# Fitting a minibinder to a loop-rich site on an MmcQ/YjbR protein

How does a helical protein get a grip on a surface made mostly of loops? That was the problem posed by our target, an MmcQ/YjbR family DNA-binding protein from Lactobacillaceae. Its site mixed aromatic rings and methionines with charged side chains and exposed backbone. Covering greasy groups is generally favorable, but a polar group that gives up its water needs a new partner, and here both kinds lay side by side.

The target sequence: MQLAELVELVVDHTDGYECFPFNKPTRHEKIIWHVVKHQSNDKIIAMVFEKDDELLIDLKLTIEHGQQMRLIRGVEPGFHMNKEHWNTVYVNATDLTVNELINMIKESAELTI

The starting minibinder, 83 residues long: SLRRKRARRREAVERLIEAAREEGNGEIESNAKELLSFFDDGLNVDFLLSLLADYVQENPEMMRIFKRLYVEFKERVAEDEAQ

The two are predicted to dock like this:
């Protein structure tokens, strides 16, 4: 899966829109953060980025569900987000199915209303 | 507890906002308030503070205040982990 396809997947399954709040021209941030926010309240649903040639997405789950999903290859504690609720998925290396990823995207959107 | 650690981290950002207000720096204050809303949305404090540092680096008084608050914050986290 390519980065643009992943951002579209998030937007298509949520009320989200893509923005770049952490990559203003004056900042020295090398990672391009594709942030998807709710159109309704501007809260973050997901962050999509590339790091070390990996495609990554940060998603919010309940603490218990996140702990369960982290037992799956390619699901780890959230990068640059609080690690209690937020999880990072290595989208092209994970054992998650596409349907499981879509369910996590939908849960992240529900938890951030 | 994790709840107490989160509250102390949020307080550190709030103290930076207040310092910016006392200095009359409306641009730094506005940017810090925006980033605090991201902390409430889930950004961890280290990433948040790195973003704030970009805004204060050209203001020596604000950079000094930021560095002091960052040091205090890291010391409190270390104390909590030692207990």
């Amino acid at each position: 899966m390519q980065l643009a396809e992943l951002v579209e997947l998030v937007v298509d399954h949520t009320d989200g829109y893509e923005c770049f709040p952490f990559n203003k021209p004056t900042r020295h941030e090398k990672i391009i953060w594709h942030v998807v926010k709710h159109q309704s309240n501007d809260k973050i649903i997901a962050m999509v980025f590339e790091k070390d040639d990996e495609l990554l997405i940060d998603l919010k789950l309940t603490i218990e569900h996140g702990q369960q999903m982290r037992l799956i290859r390619g699901v780890e504690p959230g990068f640059h987000m609080n690690k209690e609720h937020w999880n990072t998925v290595y989208v092209n290396a994970t054992d998650l199915t596409v349907n499981e990823l879509i369910n996590m995207i939908k849960e992240s959107a529900e938890l951030t209303i | 507890s994790l709840r107490r650690k989160r509250a102390r981290r949020r307080e550190a950002v709030e103290r930076l906002i207040e310092a910016a207000r006392e200095e009359g720096n409306g641009e730094i204050e506005s940017n810090a308030k925006e980033l605090l809303s991201f902390f409430d949305d889930g950004l961890n404090v280290d990433f948040l503070l790195s973003l704030l540092a970009d805004y204060v680096q050209e203001n020596p008084e604000m950079m000094r205040i930021f560095k002091r608050l960052y040091v205090e914050f890291k010391e409190r986290v270390a104390e909590d982990e030692a207990q």

Every structure and binding outcome here came from prediction, and none was measured.

The starting binder met the target mainly through helix 2, helix 3 and the loop between them. A script chose the edits, and each mutant was built on, and compared with, the best design so far, which I'll call the incumbent.

## L35→W and N44→Y

The binder carrying L35→W and N44→Y was predicted to underperform the incumbent by a wide margin. Binder L35, on helix 2, had only grazed target R27. Binder N44, in the loop, had rested against target H80 and M81, with a hydrogen bond between its backbone and that of H80.

The mutant could not be placed reliably on the target. Either new ring may have crowded the interface, but we can't tell which, and both edits were dropped.

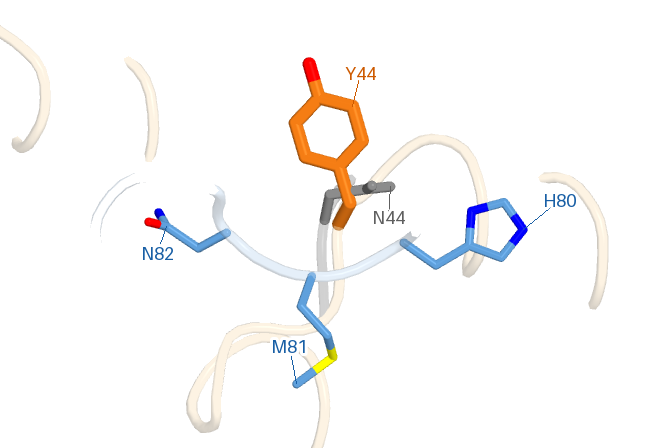
Binder edit N44→Y beside target H80, M81 and N82, with the old side chain gray, the new one orange and target residues blue. In every panel, a dashed line is a polar contact in that particular model; only those that persist from model to model count as bonds in the text.

## F38→D and N44→L

The computed verdict on F38→D with N44→L was greatly reduced binding. Binder F38, on helix 2, had lain against target P21, F22, K37 and I44, and the mutant gave no trustworthy pose. A carboxylate is costly to bury among largely nonpolar neighbors, which is one plausible reason, although the leucine in the binder's loop could also have been responsible. The incumbent stayed.

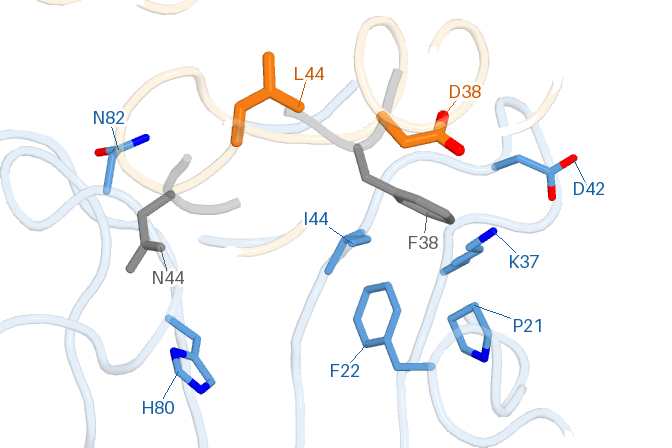
F38→D and N44→L, laid onto the earlier design's pose, with target residues including P21, F22, I44 and H80.

## F38→V and F47→D

The predicted change in binding for F38→V with F47→D was a large decrease. Binder F47, on helix 3, had nestled among three target rings: F22, W33 and H80. With both binder phenylalanines replaced, no convincing complex emerged. I suspect that a charge suited this aromatic cluster poorly, though the pair didn't isolate that effect. Neither edit was kept.

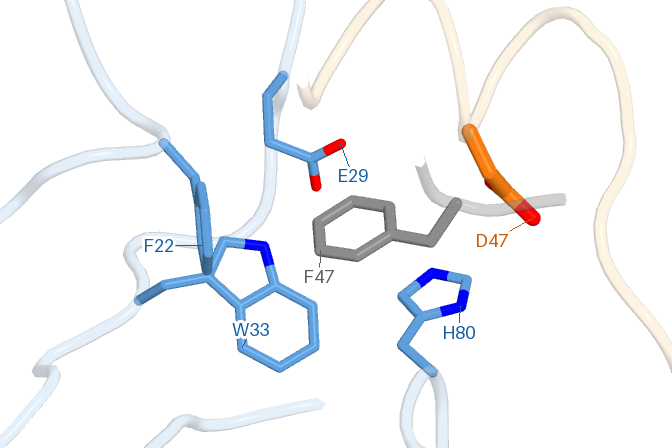
F47→D, laid onto the earlier design's pose, with target F22, E29, W33 and H80.

## F47→A

For F47→A, modelled binding to the target was lower. This edit came alone and cut the side chain back to a methyl group, and the binder's placement became uncertain. Alanine is comfortable in helices, so the likelier explanation was lost packing against target F22, W33 and H80. The binder kept F47.

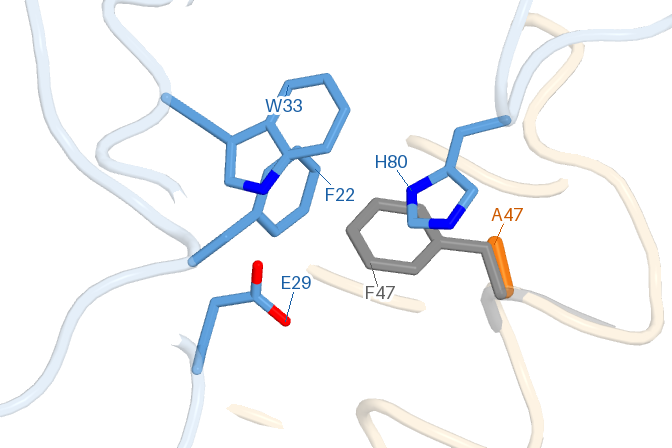
F47→A with target F22, E29, W33 and H80.

## L43→Y and F47→I

For the mutant with L43→Y and F47→I, predicted affinity fell far below the incumbent's. Binder L43, in the loop, had touched target F22 and M81, so both edits altered neighbors of F22. There was no dependable pose to inspect. Isoleucine is greasy but lacks a flat face, and tyrosine needs more room than leucine, so poor fit at either position may have mattered. Both were discarded.

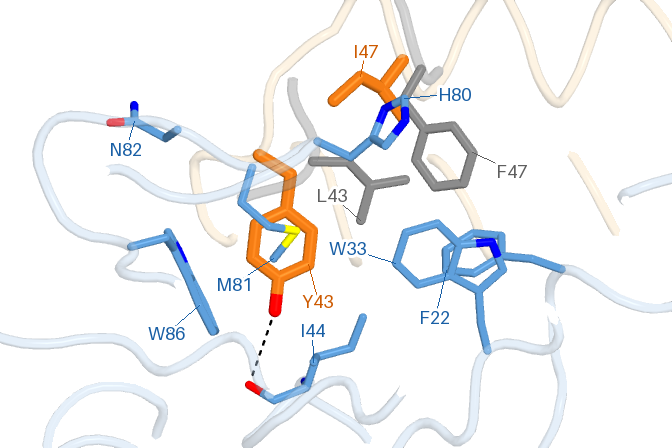
L43→Y and F47→I with target residues including F22, W33, H80 and M81.

## F47→N

Under F47→N, the interface was expected to become much weaker. The binder again lacked a credible placement, and the edit was rejected. Notice that asparagine fared worse than alanine had. Both removed the ring, but asparagine also brought a polar amide and a poorer liking for helices, either of which could have added to the penalty.

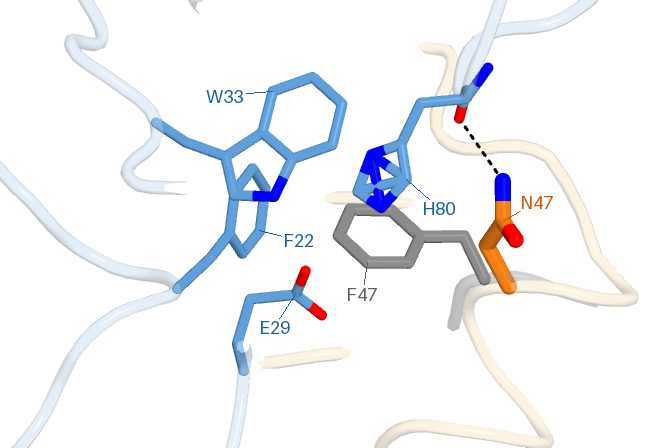
F47→N with target F22, E29, W33 and H80.

## D41→E

The binder carrying D41→E roughly matched the incumbent in predicted binding. Binder D41, at the end of helix 2, had leaned on target K43. Glutamate preserved that contact and added a hydrogen bond to the backbone of target I44. Why no gain? Perhaps ordering a longer side chain offset the new bond. D41 stayed.

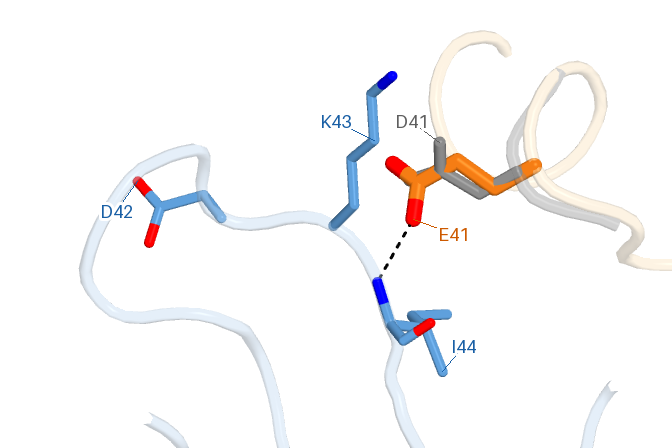
D41→E with target D42, K43 and I44.

## L2→V and R6→E

The verdict on L2→V with R6→E was essentially unchanged binding in the model. On helix 1, binder L2 had contacted target E84, while binder R6 had just brushed target N82. Valine hardly reached E84, and the new glutamate found no lasting partner. Binder N44 also lost touch with target M81, and binder L51 with target R27. These contacts apparently counted for little, and the incumbent remained.

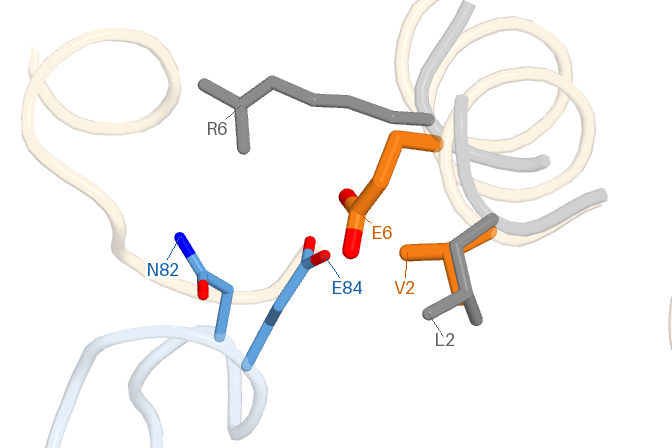
L2→V and R6→E with target N82 and E84.

## F38→I and L43→V

For F38→I with L43→V, the computed change in binding was a decrease. Both original binder residues had pressed against target F22, and the mutant's pose was too uncertain to read. The replacements were still hydrophobic, but smaller and branched close to the backbone, suggesting that shape mattered at one or both positions. Neither went forward.

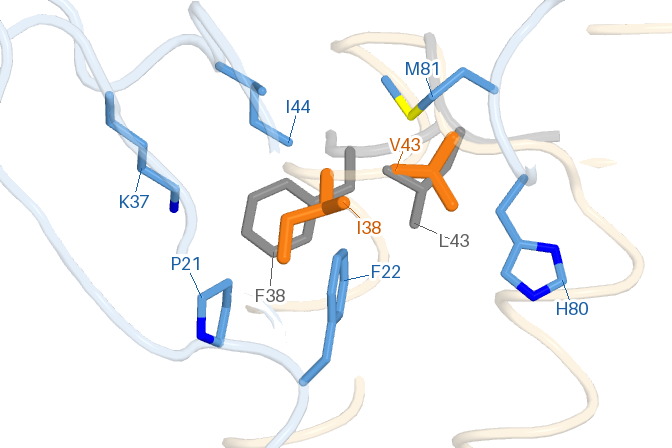
F38→I and L43→V with target residues including P21, F22, I44 and M81.

## L2→Y

For L2→Y, predicted binding held about steady. The binder's tyrosine retained leucine's contact with target E84 and also reached target N82, adding both packing and a hydrogen bond. Shrinking and enlarging this residue had now both made little difference, as one might expect at an exposed rim where water competes for polar groups. L2 was retained.

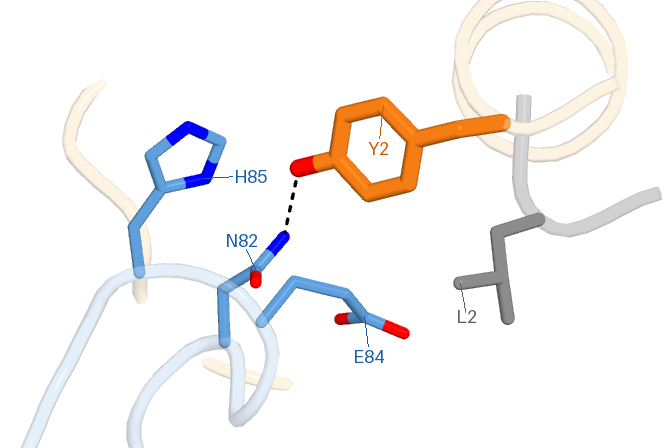
L2→Y with target N82, E84 and H85.

## F38→S

For the F38→S mutant, predicted affinity rose far above the incumbent's. Where the binder's phenylalanine had touched target P21, F22, K37 and I44, serine touched only F22. But consider its neighbors. Binder E34 gained contact with target P21, binder D41 formed a hydrogen bond to the backbone of target I44, and binder Y55 shifted its packing from target R27 to K24.

My inference is that a small residue let helix 2 settle better against the target. The earlier aspartate, valine and isoleucine were all larger than serine, and each had come with a second edit, so they didn't contradict this. The mutant became the incumbent.

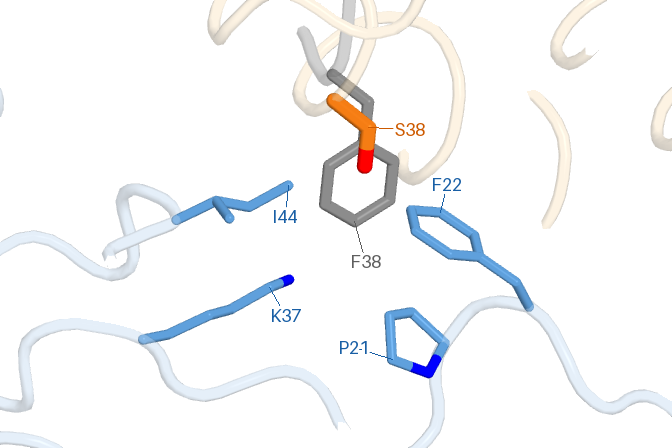
F38→S with target P21, F22, K37 and I44.

## R9→A

Under R9→A, the interface was predicted to become stronger. Neither arginine nor alanine at this helix 1 position had a persistent target partner, so direct contacts didn't explain it. Elsewhere, binder L43 picked up target M81, while binder Y55 gained contact with target R27 and a hydrogen bond to the backbone of target P21. An indirect effect through the binder's fold was possible. A9 joined S38 in the incumbent.

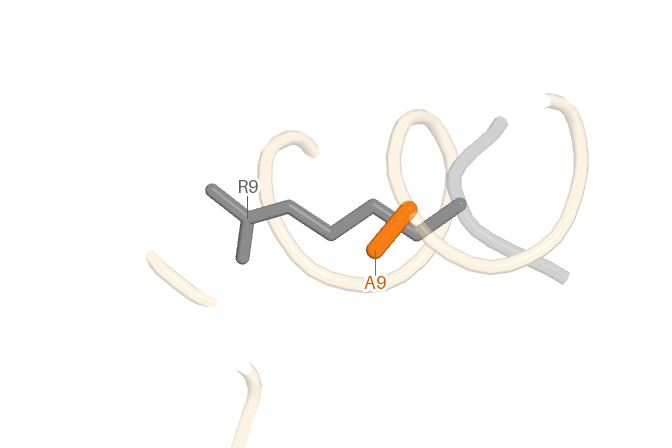
R9→A, with no target residue close enough to be drawn.

## N31→Y and N44→S

The binder carrying N31→Y and N44→S outperformed the incumbent in modelled binding. On helix 2, tyrosine kept asparagine's contact with target K24 and added a hydrogen bond to the backbone of target P21. Meanwhile, binder Y55 gave up its own bond to P21 and its contact with target R27.

In the loop, serine preserved the backbone pairing with target H80 and the packing against H80 and M81, and made a further hydrogen bond to the H80 backbone. Each edit thus offered a partner to target backbone, and either could have supplied the gain. Both were carried forward.

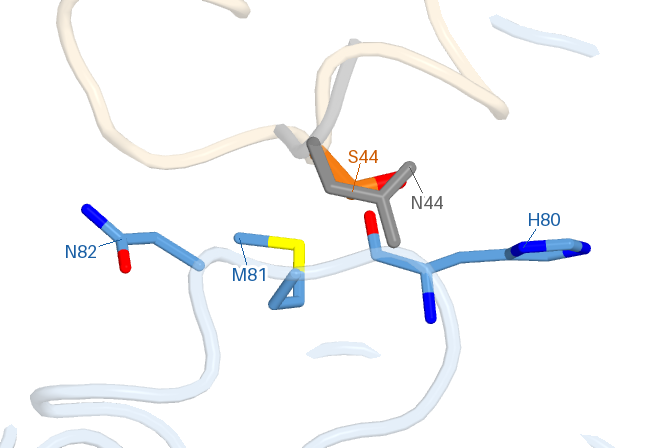
N44→S with target H80, M81 and N82.

## S38→T and E58→W

The predicted verdict on S38→T with E58→W was sharply reduced binding. Threonine kept serine's contact with target F22 and also reached target I44, while binder D41 lost both its packing and its hydrogen bond with I44. Binder position 58, in a loop, made no consistent target contact before or after.

It is tempting to think that one extra methyl group displaced D41, but an indirect cost from the tryptophan couldn't be excluded. Both edits were dropped.

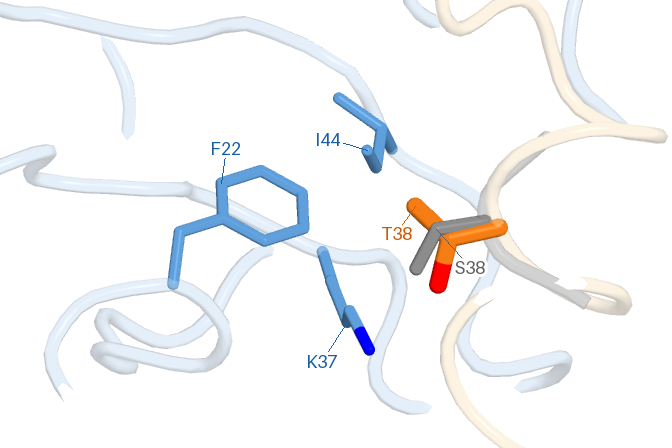
S38→T with target F22, K37 and I44.

## Y31→F

The modelled change in binding for Y31→F was a decrease. This edit removed only a hydroxyl. The binder's ring still lay against target K24 and now met target F22, but the hydrogen bond to the target's P21 backbone disappeared. Elsewhere, binder E34 gained contact with target P21, and binder L2 lost target E84. The simplest reading was that the hydroxyl's bond was worth more than the added packing. Y31 stayed.

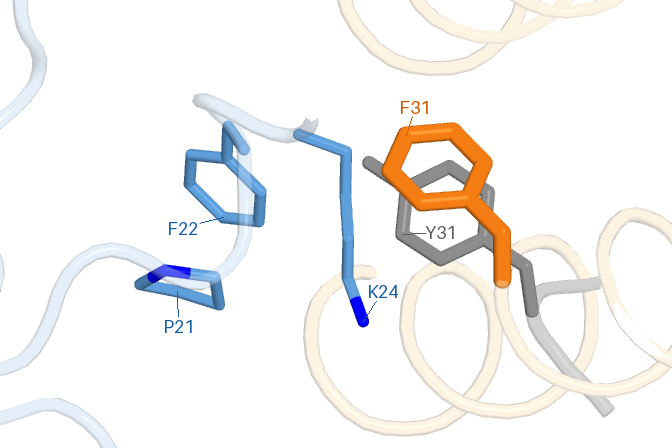
Y31→F with target P21, F22 and K24.

## D41→I and L51→I

For D41→I with L51→I, computed binding was lower. Binder D41 had touched target K43 and I44 and hydrogen-bonded to the I44 backbone. Isoleucine touched target K43 and W86, but its side chain could offer neither that bond nor a negative charge near the lysine. On helix 3, binder I51 kept leucine's contact with target F22 and added R27. Losing the polar interactions seemed the likelier cause, though the edits weren't separated. Neither was kept.

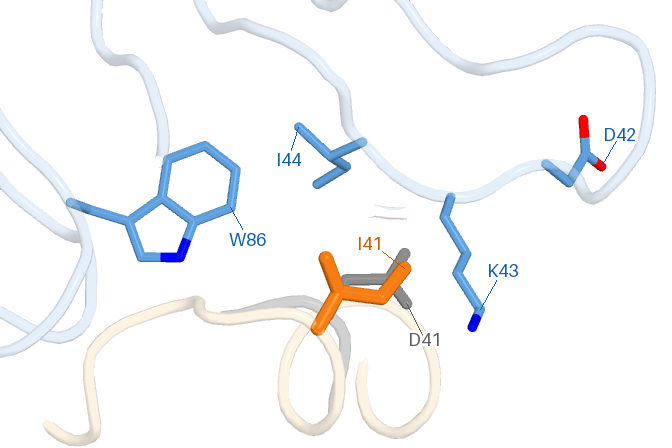
D41→I with target D42, K43, I44 and W86.

## R9→A, N31→Y, F38→S and N44→S together

The overall best design carried these four edits. It was predicted to bind far better than the start, and its interface was modelled with confidence.

Its sequence: SLRRKRARAREAVERLIEAAREEGNGEIESYAKELLSSFDDGLSVDFLLSLLADYVQENPEMMRIFKRLYVEFKERVAEDEAQ

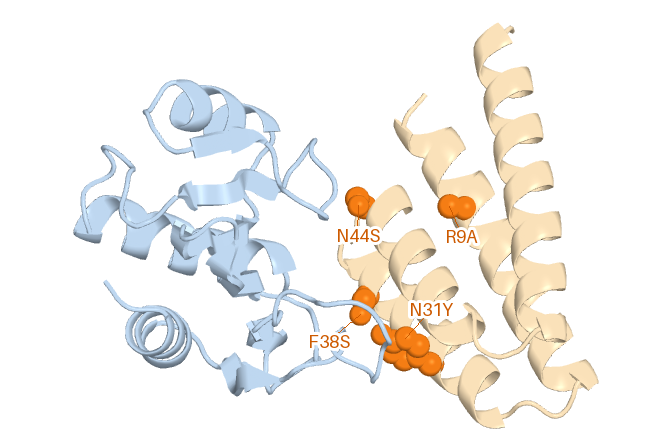
The whole final complex, with the target pale blue, the binder pale orange and the side chains that differ from the start as orange spheres.

So what did this target want from a binder? The predictions favored a hydrophobic center around target F22, supplied by binder L35, L43, F47 and L51. The clearest case was phenylalanine at 47, which also met target W33, M47 and H80. Every mutant that replaced it ranked lower.

Around that center, they favored partners for the target's backbone: binder Y31, with its hydroxyl, for target P21; an acidic residue at binder position 41 for target I44; and the binder loop's G42 and S44 for target N82 and H80. At binder position 38 they strongly preferred a small serine to phenylalanine, and away from the interface they preferred alanine to arginine at 9. Binder positions 2 and 6 tolerated the edits tried.

The predictions argued against small or polar replacements at binder position 47, and against removing the hydroxyl at 31. Less firmly, because those edits came in pairs, they argued against branched or charged residues at 38, a hydrophobe at 41, reshaping L43, and bulky residues at 44.